# Mutating a minibinder against a DUF1871 domain-containing protein

The target, a DUF1871 domain-containing protein from Bacteroidota: MNEELIEKVKQILTEWNPLGDYASEVEDLNNYETEAIDILFYLNKKSSVERINKVMVEIVSDAFGLLDDFEDTLQYAEKIKKSLNE

The starting binder, an 86-residue minibinder: NEEEIKAKLKELQAFFKDIAIKKGDGDIASEEEIASWKQQLADFKAFIKENSDNTSFLFLVEMRRDSRSAELLEEFIAWQEAELAQ

Computed backbone of the complex, before any changes:
Amino acid sequence: MNEELIEKVKQILTEWNPLGDYASEVEDLNNYETEAIDILFYLNKKSSVERINKVMVEIVSDAFGLLDDFEDTLQYAEKIKKSLNE
Amino acid sequence: NEEEIKAKLKELQAFFKDIAIKKGDGDIASEEEIASWKQQLADFKAFIKENSDNTSFLFLVEMRRDSRSAELLEEFIAWQEAELAQ
Repeated sequence: MNEELIEKVKQILTEWNPLGDYASEVEDLNNYETEAIDILFYLNKKSSVERINKVMVEIVSDAFGLLDDFEDTLQYAEKIKKSLNE
Repeated sequence: NEEEIKAKLKELQAFFKDIAIKKGDGDIASEEEIASWKQQLADFKAFIKENSDNTSFLFLVEMRRDSRSAELLEEFIAWQEAELAQ
């Protein structure tokens, strides 16, 4: 992974914004940078959208102690898949 | 105090980011780099232990995030050591 790819995934996670209103309470969230790096650590250009979605949801749920019940997350996983292949 | 904790957490996040980028570049770490990374992981674990009675939201959330990144680094170190043994 490189800084350009990290920035793309940070933008996608910020668009998703799983923390909602609580995002302002996490100091140094930096557009979910830590989570973007952790997610990309598990992925490569061959990763399926379904795997990307699973990794993305699991990393975010684990990081913030959230229940794994997010809706409509596949659209963000598709954007990550596109970023991996650019 | 809280400001010192924040500064330490930022330092750890920057450290993990640097390592993740080097993984993405495909660089094989030297024995010296691996020893340095192991020392920083030990320092991180000592930092957690020294602050184990801290119940602030900032500390708890950041410790979960950083502990996940530390696990990824441990897996990466194991892979790097296997590569050097060839």

The site is mostly helical and mixes acidic residues, including E33, E35, D38 and D62, with nonpolar ones such as I37, F41 and F64. The binder meets it with helices 1 and 3. All structures and binding changes here are computed, and none is measured in the lab.

Each mutant is built on, and compared with, the template, meaning the best design up to that point. Mutated positions always belong to the binder.

## 1. Positions 64 and 72

The predicted outcome for R to Q at position 64 with L to K at position 72 is a loss against the template. Binder R64 forms a salt bridge with target D62 and hydrogen bonds to its backbone, while binder L72 rests against target D38, F41 and Y42. The mutant cannot be placed reliably. Either removing the charge at 64 or adding one beside aromatic rings could be responsible.

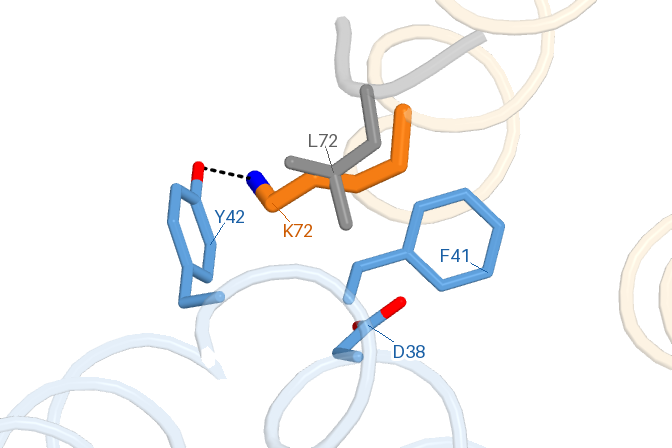
L to K at position 72, with the old side chain gray, the new one orange, and target D38, F41 and Y42 blue. Only one of the repeated predictions is pictured each time, with dashes for its possible hydrogen bonds; the text follows the consensus of the predictions, so the two can differ.

## 2. Position 21

The effect of I to K at position 21 is predicted to be weaker binding. In helix 1, the isoleucine lies against target E3 and I6. Lysine might pair with E3, but no dependable complex emerges, suggesting that nonpolar contact matters more here.

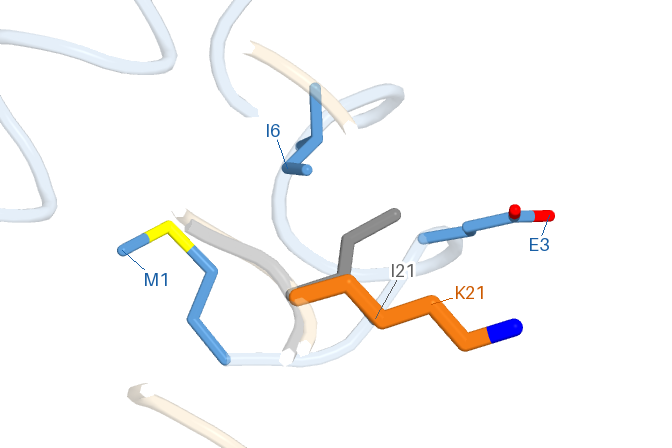
I to K at position 21, with target M1, E3 and I6.

## 3. Position 57

Engineered into the template, F to Y at position 57 is predicted to leave binding about the same. The phenylalanine, in helix 3, leans on target E25 and V26. Tyrosine only grazes target F64, but binder L58 picks up contact with E25, which may compensate. The template keeps F57.

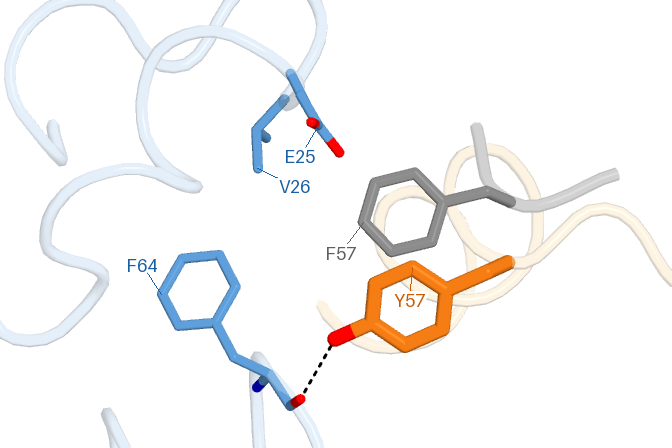
F to Y at position 57, with target E25, V26 and F64.

## 4. Positions 21 and 64

The mutant with I to F at position 21 and R to K at position 64 is modelled to engage the target less strongly than the template does. Its placement is uncertain, although both mutations preserve chemical class. Phenylalanine may be too bulky beside target I6, or lysine may fail to reproduce arginine's bonds to target D62.

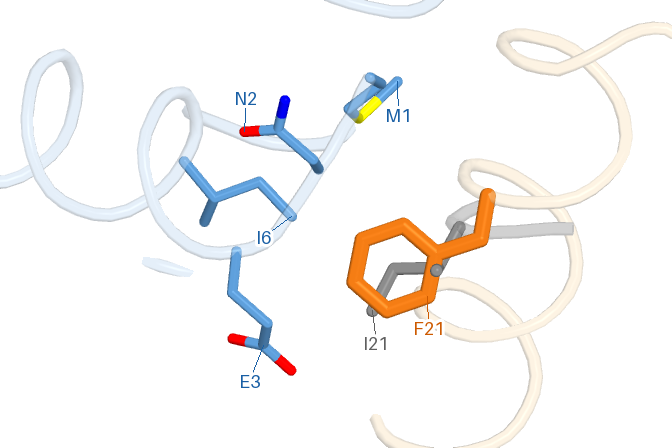
I to F at position 21, with target M1, N2, E3 and I6.

## 5. Positions 17 and 65

Consider K to N at position 17 with R to N at position 65, which tends to worsen predicted binding. Binder K17 pairs with target E33 and touches I37. Binder R65 pairs with target E35, hydrogen bonds to T34 and lies along A63 and F64. The mutant has no settled position, plausibly because asparagine lacks the reach and charge for either salt bridge.

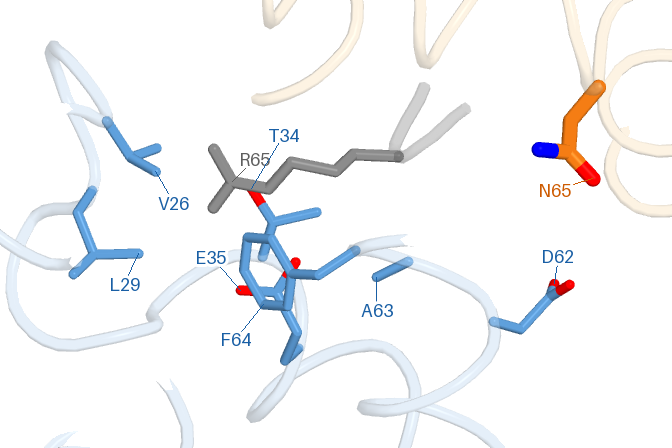
R to N at position 65, overlaid on the earlier pose, with target L29, T34, E35, A63 and F64.

## 6. Positions 13 and 17

For Q to R at position 13 with K to E at position 17, the computed outcome is a loss. Binder Q13 only brushes target D28 and T34, whereas K17 has its salt bridge to target E33. No trustworthy complex results. Repulsion between the new glutamate and E33 is a reasonable suspect, though the arginine could contribute.

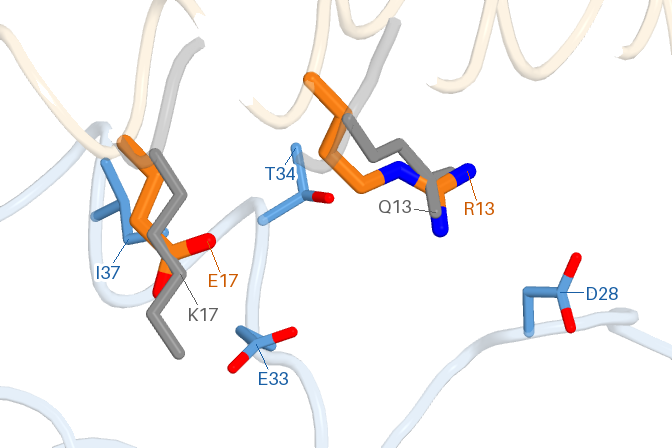
K to E at position 17 and Q to R at position 13, with target D28, E33, T34 and I37.

## 7. Position 72

The expected effect of L to Y at position 72 is that binding gets weaker. Leucine fits against target D38, F41 and Y42, and with tyrosine the binding mode becomes unclear. Aromatic neighbors do not guarantee room for another ring, and this spot probably suits a smaller, aliphatic side chain.

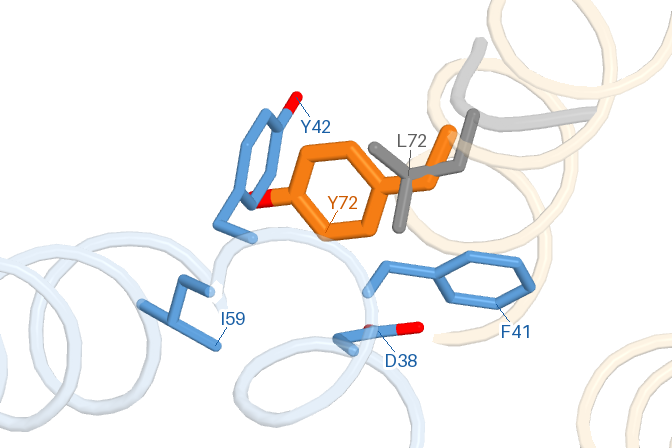
L to Y at position 72, with target D38, F41, Y42 and I59.

## 8. Position 65

Introduced alone, R to V at position 65 loosens predicted binding, and the mutant finds no reliable fit. Valine cannot supply the salt bridge to target E35 or the hydrogen bond to T34, and is probably too short to cover A63 and F64. This mutant shows that replacing R65 can by itself unsettle the modelled complex.

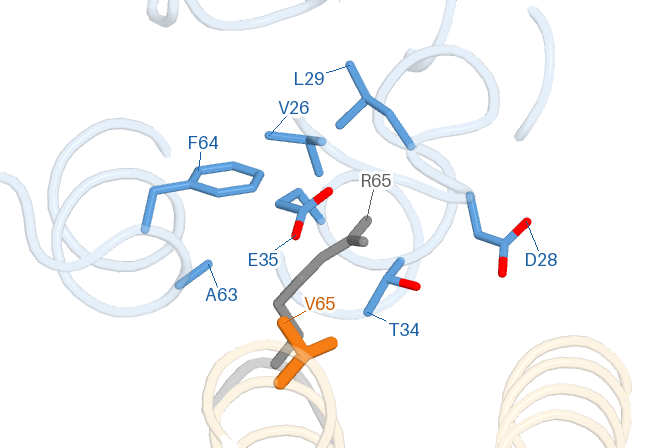
R to V at position 65, with target L29, T34, E35, A63 and F64.

## 9. Positions 23 and 48

With K to E at position 23 and I to V at position 48, the binder is predicted to engage the target less strongly. Binder K23 lies against target F41 and hydrogen bonds to its backbone, a bond that a glutamate side chain cannot donate. I48, in helix 2, has no lasting target contact but could support the fold. The mutant's placement is unresolved, and neither mutation is isolated.

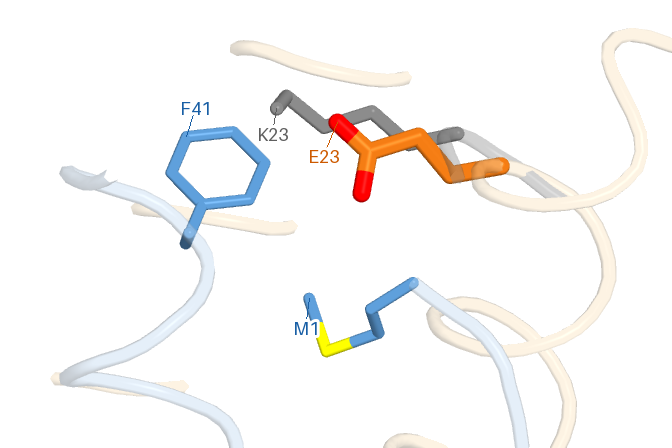
K to E at position 23, with target M1 and F41.

## 10. Positions 17 and 23

Consider K to N at position 17 with K to P at position 23, a pair expected to worsen binding. It removes the lysines that hold helix 1 to target E33 and F41, and no convincing complex forms. Proline, lacking a backbone NH, may also distort the helix.

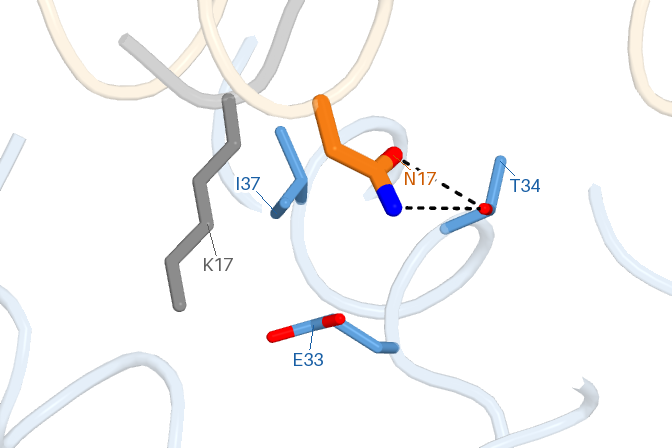
K to N at position 17, with target E33, T34 and I37.

## 11. Positions 64 and 65

The modelled outcome for R to N at position 64 with R to I at position 65 is a loss. These adjacent arginines tie helix 3 to target D62 and E35. The mutant cannot be positioned with any certainty, consistent with short, neutral side chains being poor partners for those acids.

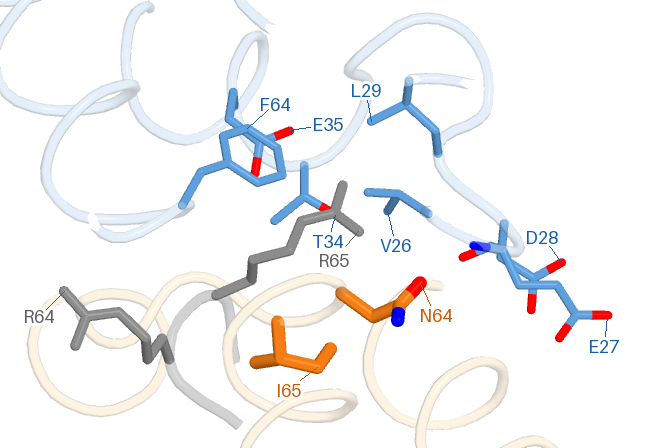
R to I at position 65 and R to N at position 64, overlaid on the earlier pose, with target T34, E35 and F64.

## 12. Positions 23 and 65

The effect of K to M at position 23 with R to Y at position 65 is computed to be weaker binding. Both replacements offer bulk, but methionine cannot donate lysine's hydrogen bond to target F41, and tyrosine cannot form a salt bridge with target E35. The binding mode is again undefined, hinting that size alone is insufficient at one or both positions.

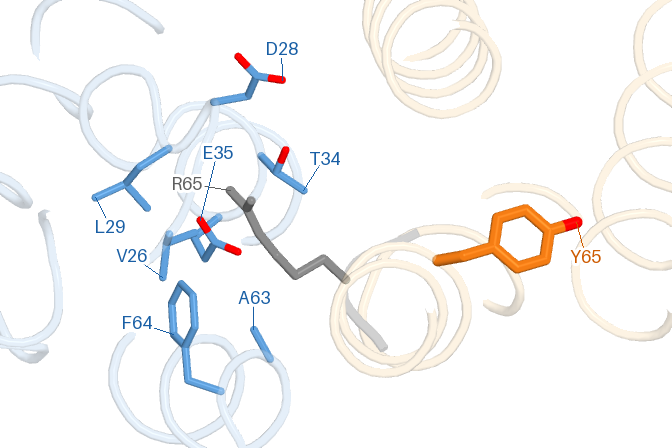
R to Y at position 65, overlaid on the earlier pose, with target T34, E35, A63 and F64.

## 13. Positions 61 and 72

Built into the template, V to P at position 61 with L to F at position 72 is predicted to loosen binding. Binder V61 contacts target F64, and L72 sits by target F41 and Y42. No dependable arrangement is found. Proline could kink helix 3, and phenylalanine could crowd its neighbors, as tyrosine may in mutant 7.

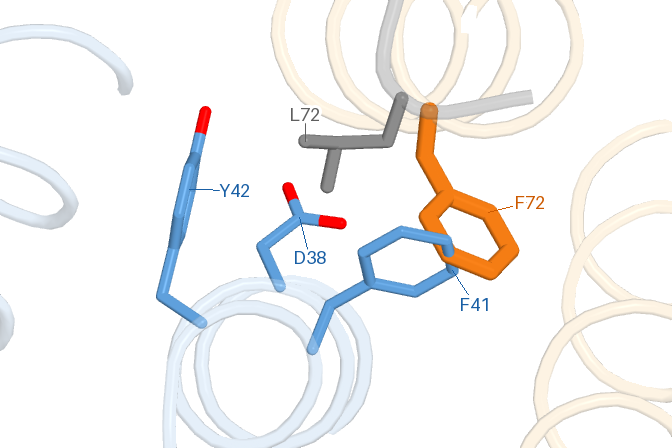
L to F at position 72, overlaid on the earlier pose, with target D38, F41 and Y42.

## 14. Positions 62 and 65

The mutant combining E to K at position 62 and R to V at position 65 is computed to bind less strongly than the template, and lacks a clear placement. Binder E62 just skims target V26 and E27, so a positive charge there seems reasonable. However, V65 already weakens the prediction alone, so the result shows only that lysine does not rescue it.

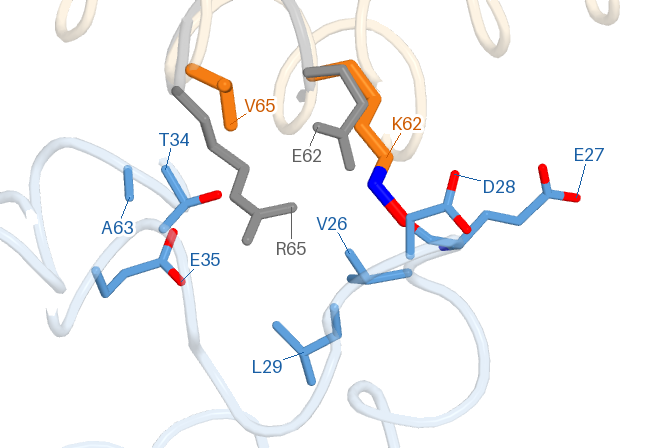
R to V at position 65 and E to K at position 62, with target V26, E27, T34 and E35.

## 15. Positions 25 and 62

Consider D to N at position 25 with E to N at position 62, which tends to improve predicted binding. Binder D25 grazes target M1, while N25 has no persistent contact. At 62, marginal contact with target V26 and E27 narrows to E27. The contacts explain little, but shedding negative charge may ease repulsion from this acidic target. Neither mutation can be credited alone, and both enter the template.

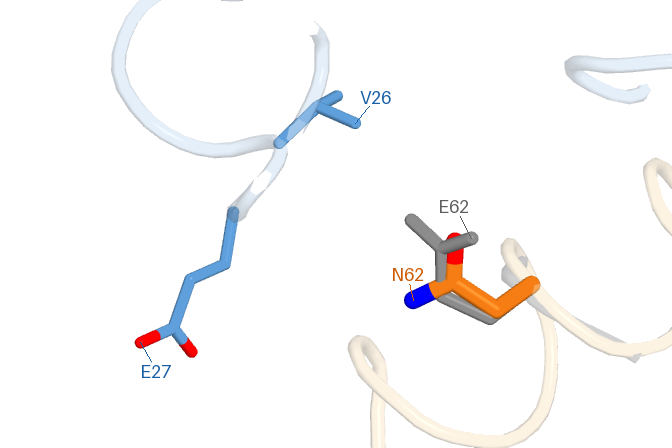
E to N at position 62, with target V26 and E27.

## 16. Positions 17 and 65

The predicted outcome for K to I at position 17 with R to L at position 65 is a large loss. In the updated template, K17 forms salt bridges with target E3 and E33, and R65 with target E35. The mutant has no credible placement. Nonpolar side chains might still cover nearby target I37 and F64, but would leave those acids without their partners.

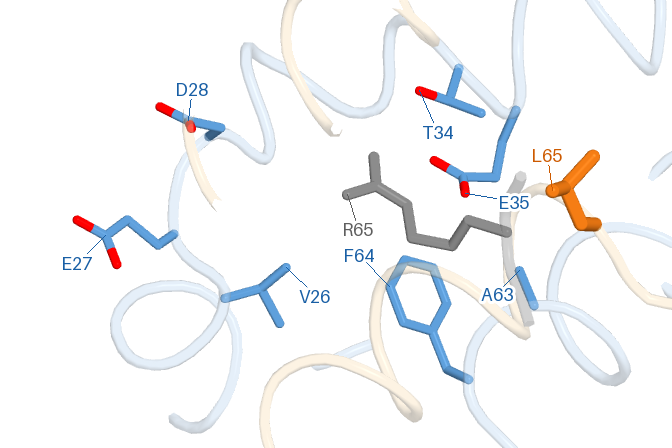
R to L at position 65, overlaid on the earlier pose, with target T34, E35, A63 and F64.

## 17. Position 62

The expected effect of N to L at position 62 is that binding gets much stronger. Asparagine brushes target E27, and leucine makes no steady target contact, so the effect appears indirect. The binder shifts: its K6 trades a salt bridge with target E27 for one with D28, and its F16 settles against target T34 and I37. Binder K17 loses some close contact with target E33.

Leucine favors helices more than asparagine does and may steady helix 3, though the contacts do not reveal why the binder moves. L62 joins the template.

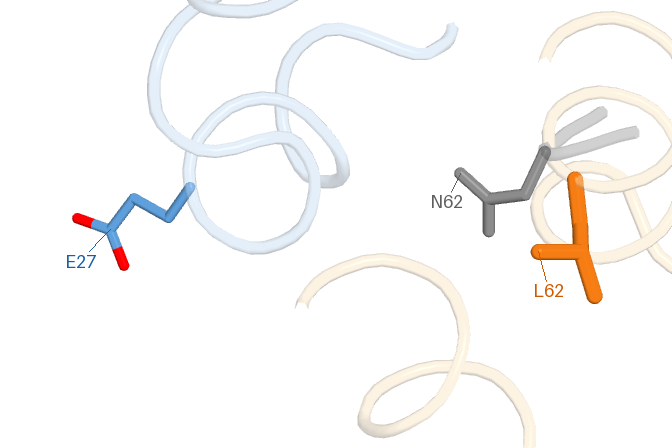
N to L at position 62, with target E27.

## 18. Position 23

Engineered into this template, K to R at position 23 sharply loosens predicted binding. Both side chains lie against target F41, and the visible changes occur elsewhere. Binder F16 loses its contacts with target T34, I37 and D38, while K17 regains close contact with target E33. The larger arginine tip may nudge helix 1 enough to unseat F16, even though the charge is conserved.

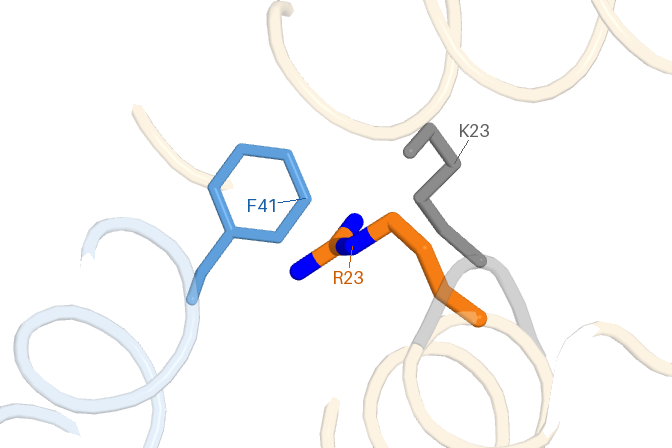
K to R at position 23, with target F41.

## 19. Positions 13 and 34

The mutant with Q to A at position 13 and I to L at position 34 is modelled to engage the target more strongly than the template does. Binder Q13 now contacts target N30 and E33 and hydrogen bonds to T34, whereas alanine only skims N30 and T34. Binder position 34, in helix 2, has no consistent target contact with either residue.

Elsewhere, binder R65 gains contact with target L29 and a hydrogen bond to its backbone, I21 reaches target M1, and L58 leaves target E25. Alanine may make room for a closer fit, but the two mutations are not separated. Both are kept.

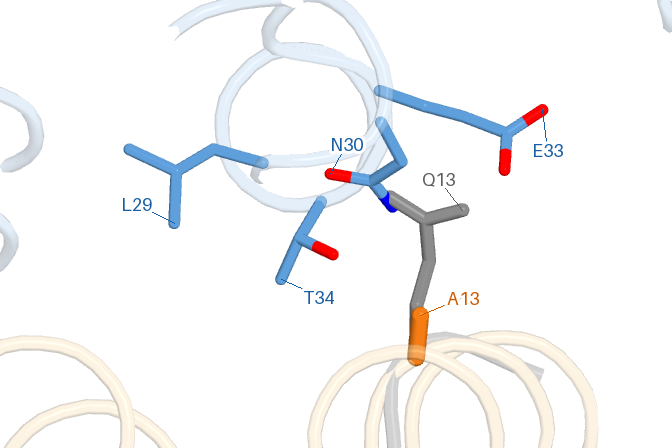
Q to A at position 13, with target L29, N30, E33 and T34.

## What the target wants from a binder

The best design overall is mutant 19: NEEEIKAKLKELAAFFKDIAIKKGNGDIASEEELASWKQQLADFKAFIKENSDNTSFLFLVLMRRDSRSAELLEEFIAWQEAELAQ

Relative to the start, it carries Q to A at position 13, D to N at 25, I to L at 34 and E to L at 62. Its modelled interface is confident and its predicted binding is far better, although none of these residues makes substantial target contact.

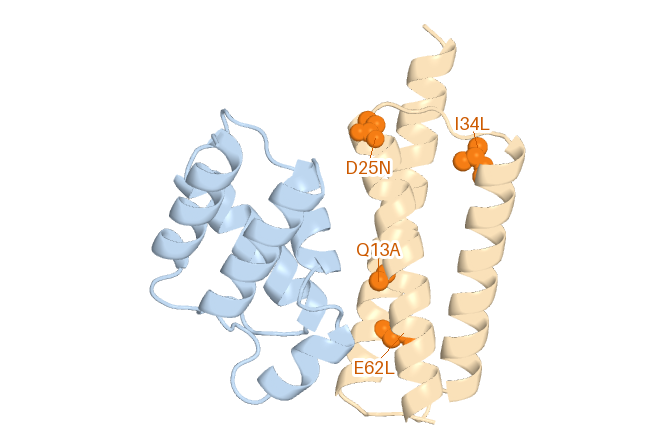
The final complex, with the target pale blue, the binder pale orange and side chains that differ from the start as orange spheres.

The predictions favor long, positive side chains facing the target's acids. Binder K6 pairs with target D28, K17 with E3 and E33, R65 with E35, and R68 with D38. R65 also hydrogen bonds to target L29 and N30, and valine alone in its place lowers predicted binding. K17 is changed only alongside other mutations, and K6 and R68 are untested.

Nonpolar contacts complete the interface. Binder F16 covers target T34, I37 and D38, F57 meets L19, Y22, E25 and F64, and L9, L58 and V61 gather around L29. Binder R64 ends up lying along target A63, F64 and G65. The predictions prefer isoleucine to lysine at 21, near target M1. Beside target F41, they prefer lysine to arginine at 23 and leucine to tyrosine at 72.

At the margins, the predictions favor leucine at 62 and, as parts of pairs, a neutral residue at 25 and a small one at 13. They argue against stripping the positive charges at 17, 64 and 65, enlarging the side chains beside target F41 and, more tentatively, placing proline in the contacting helices.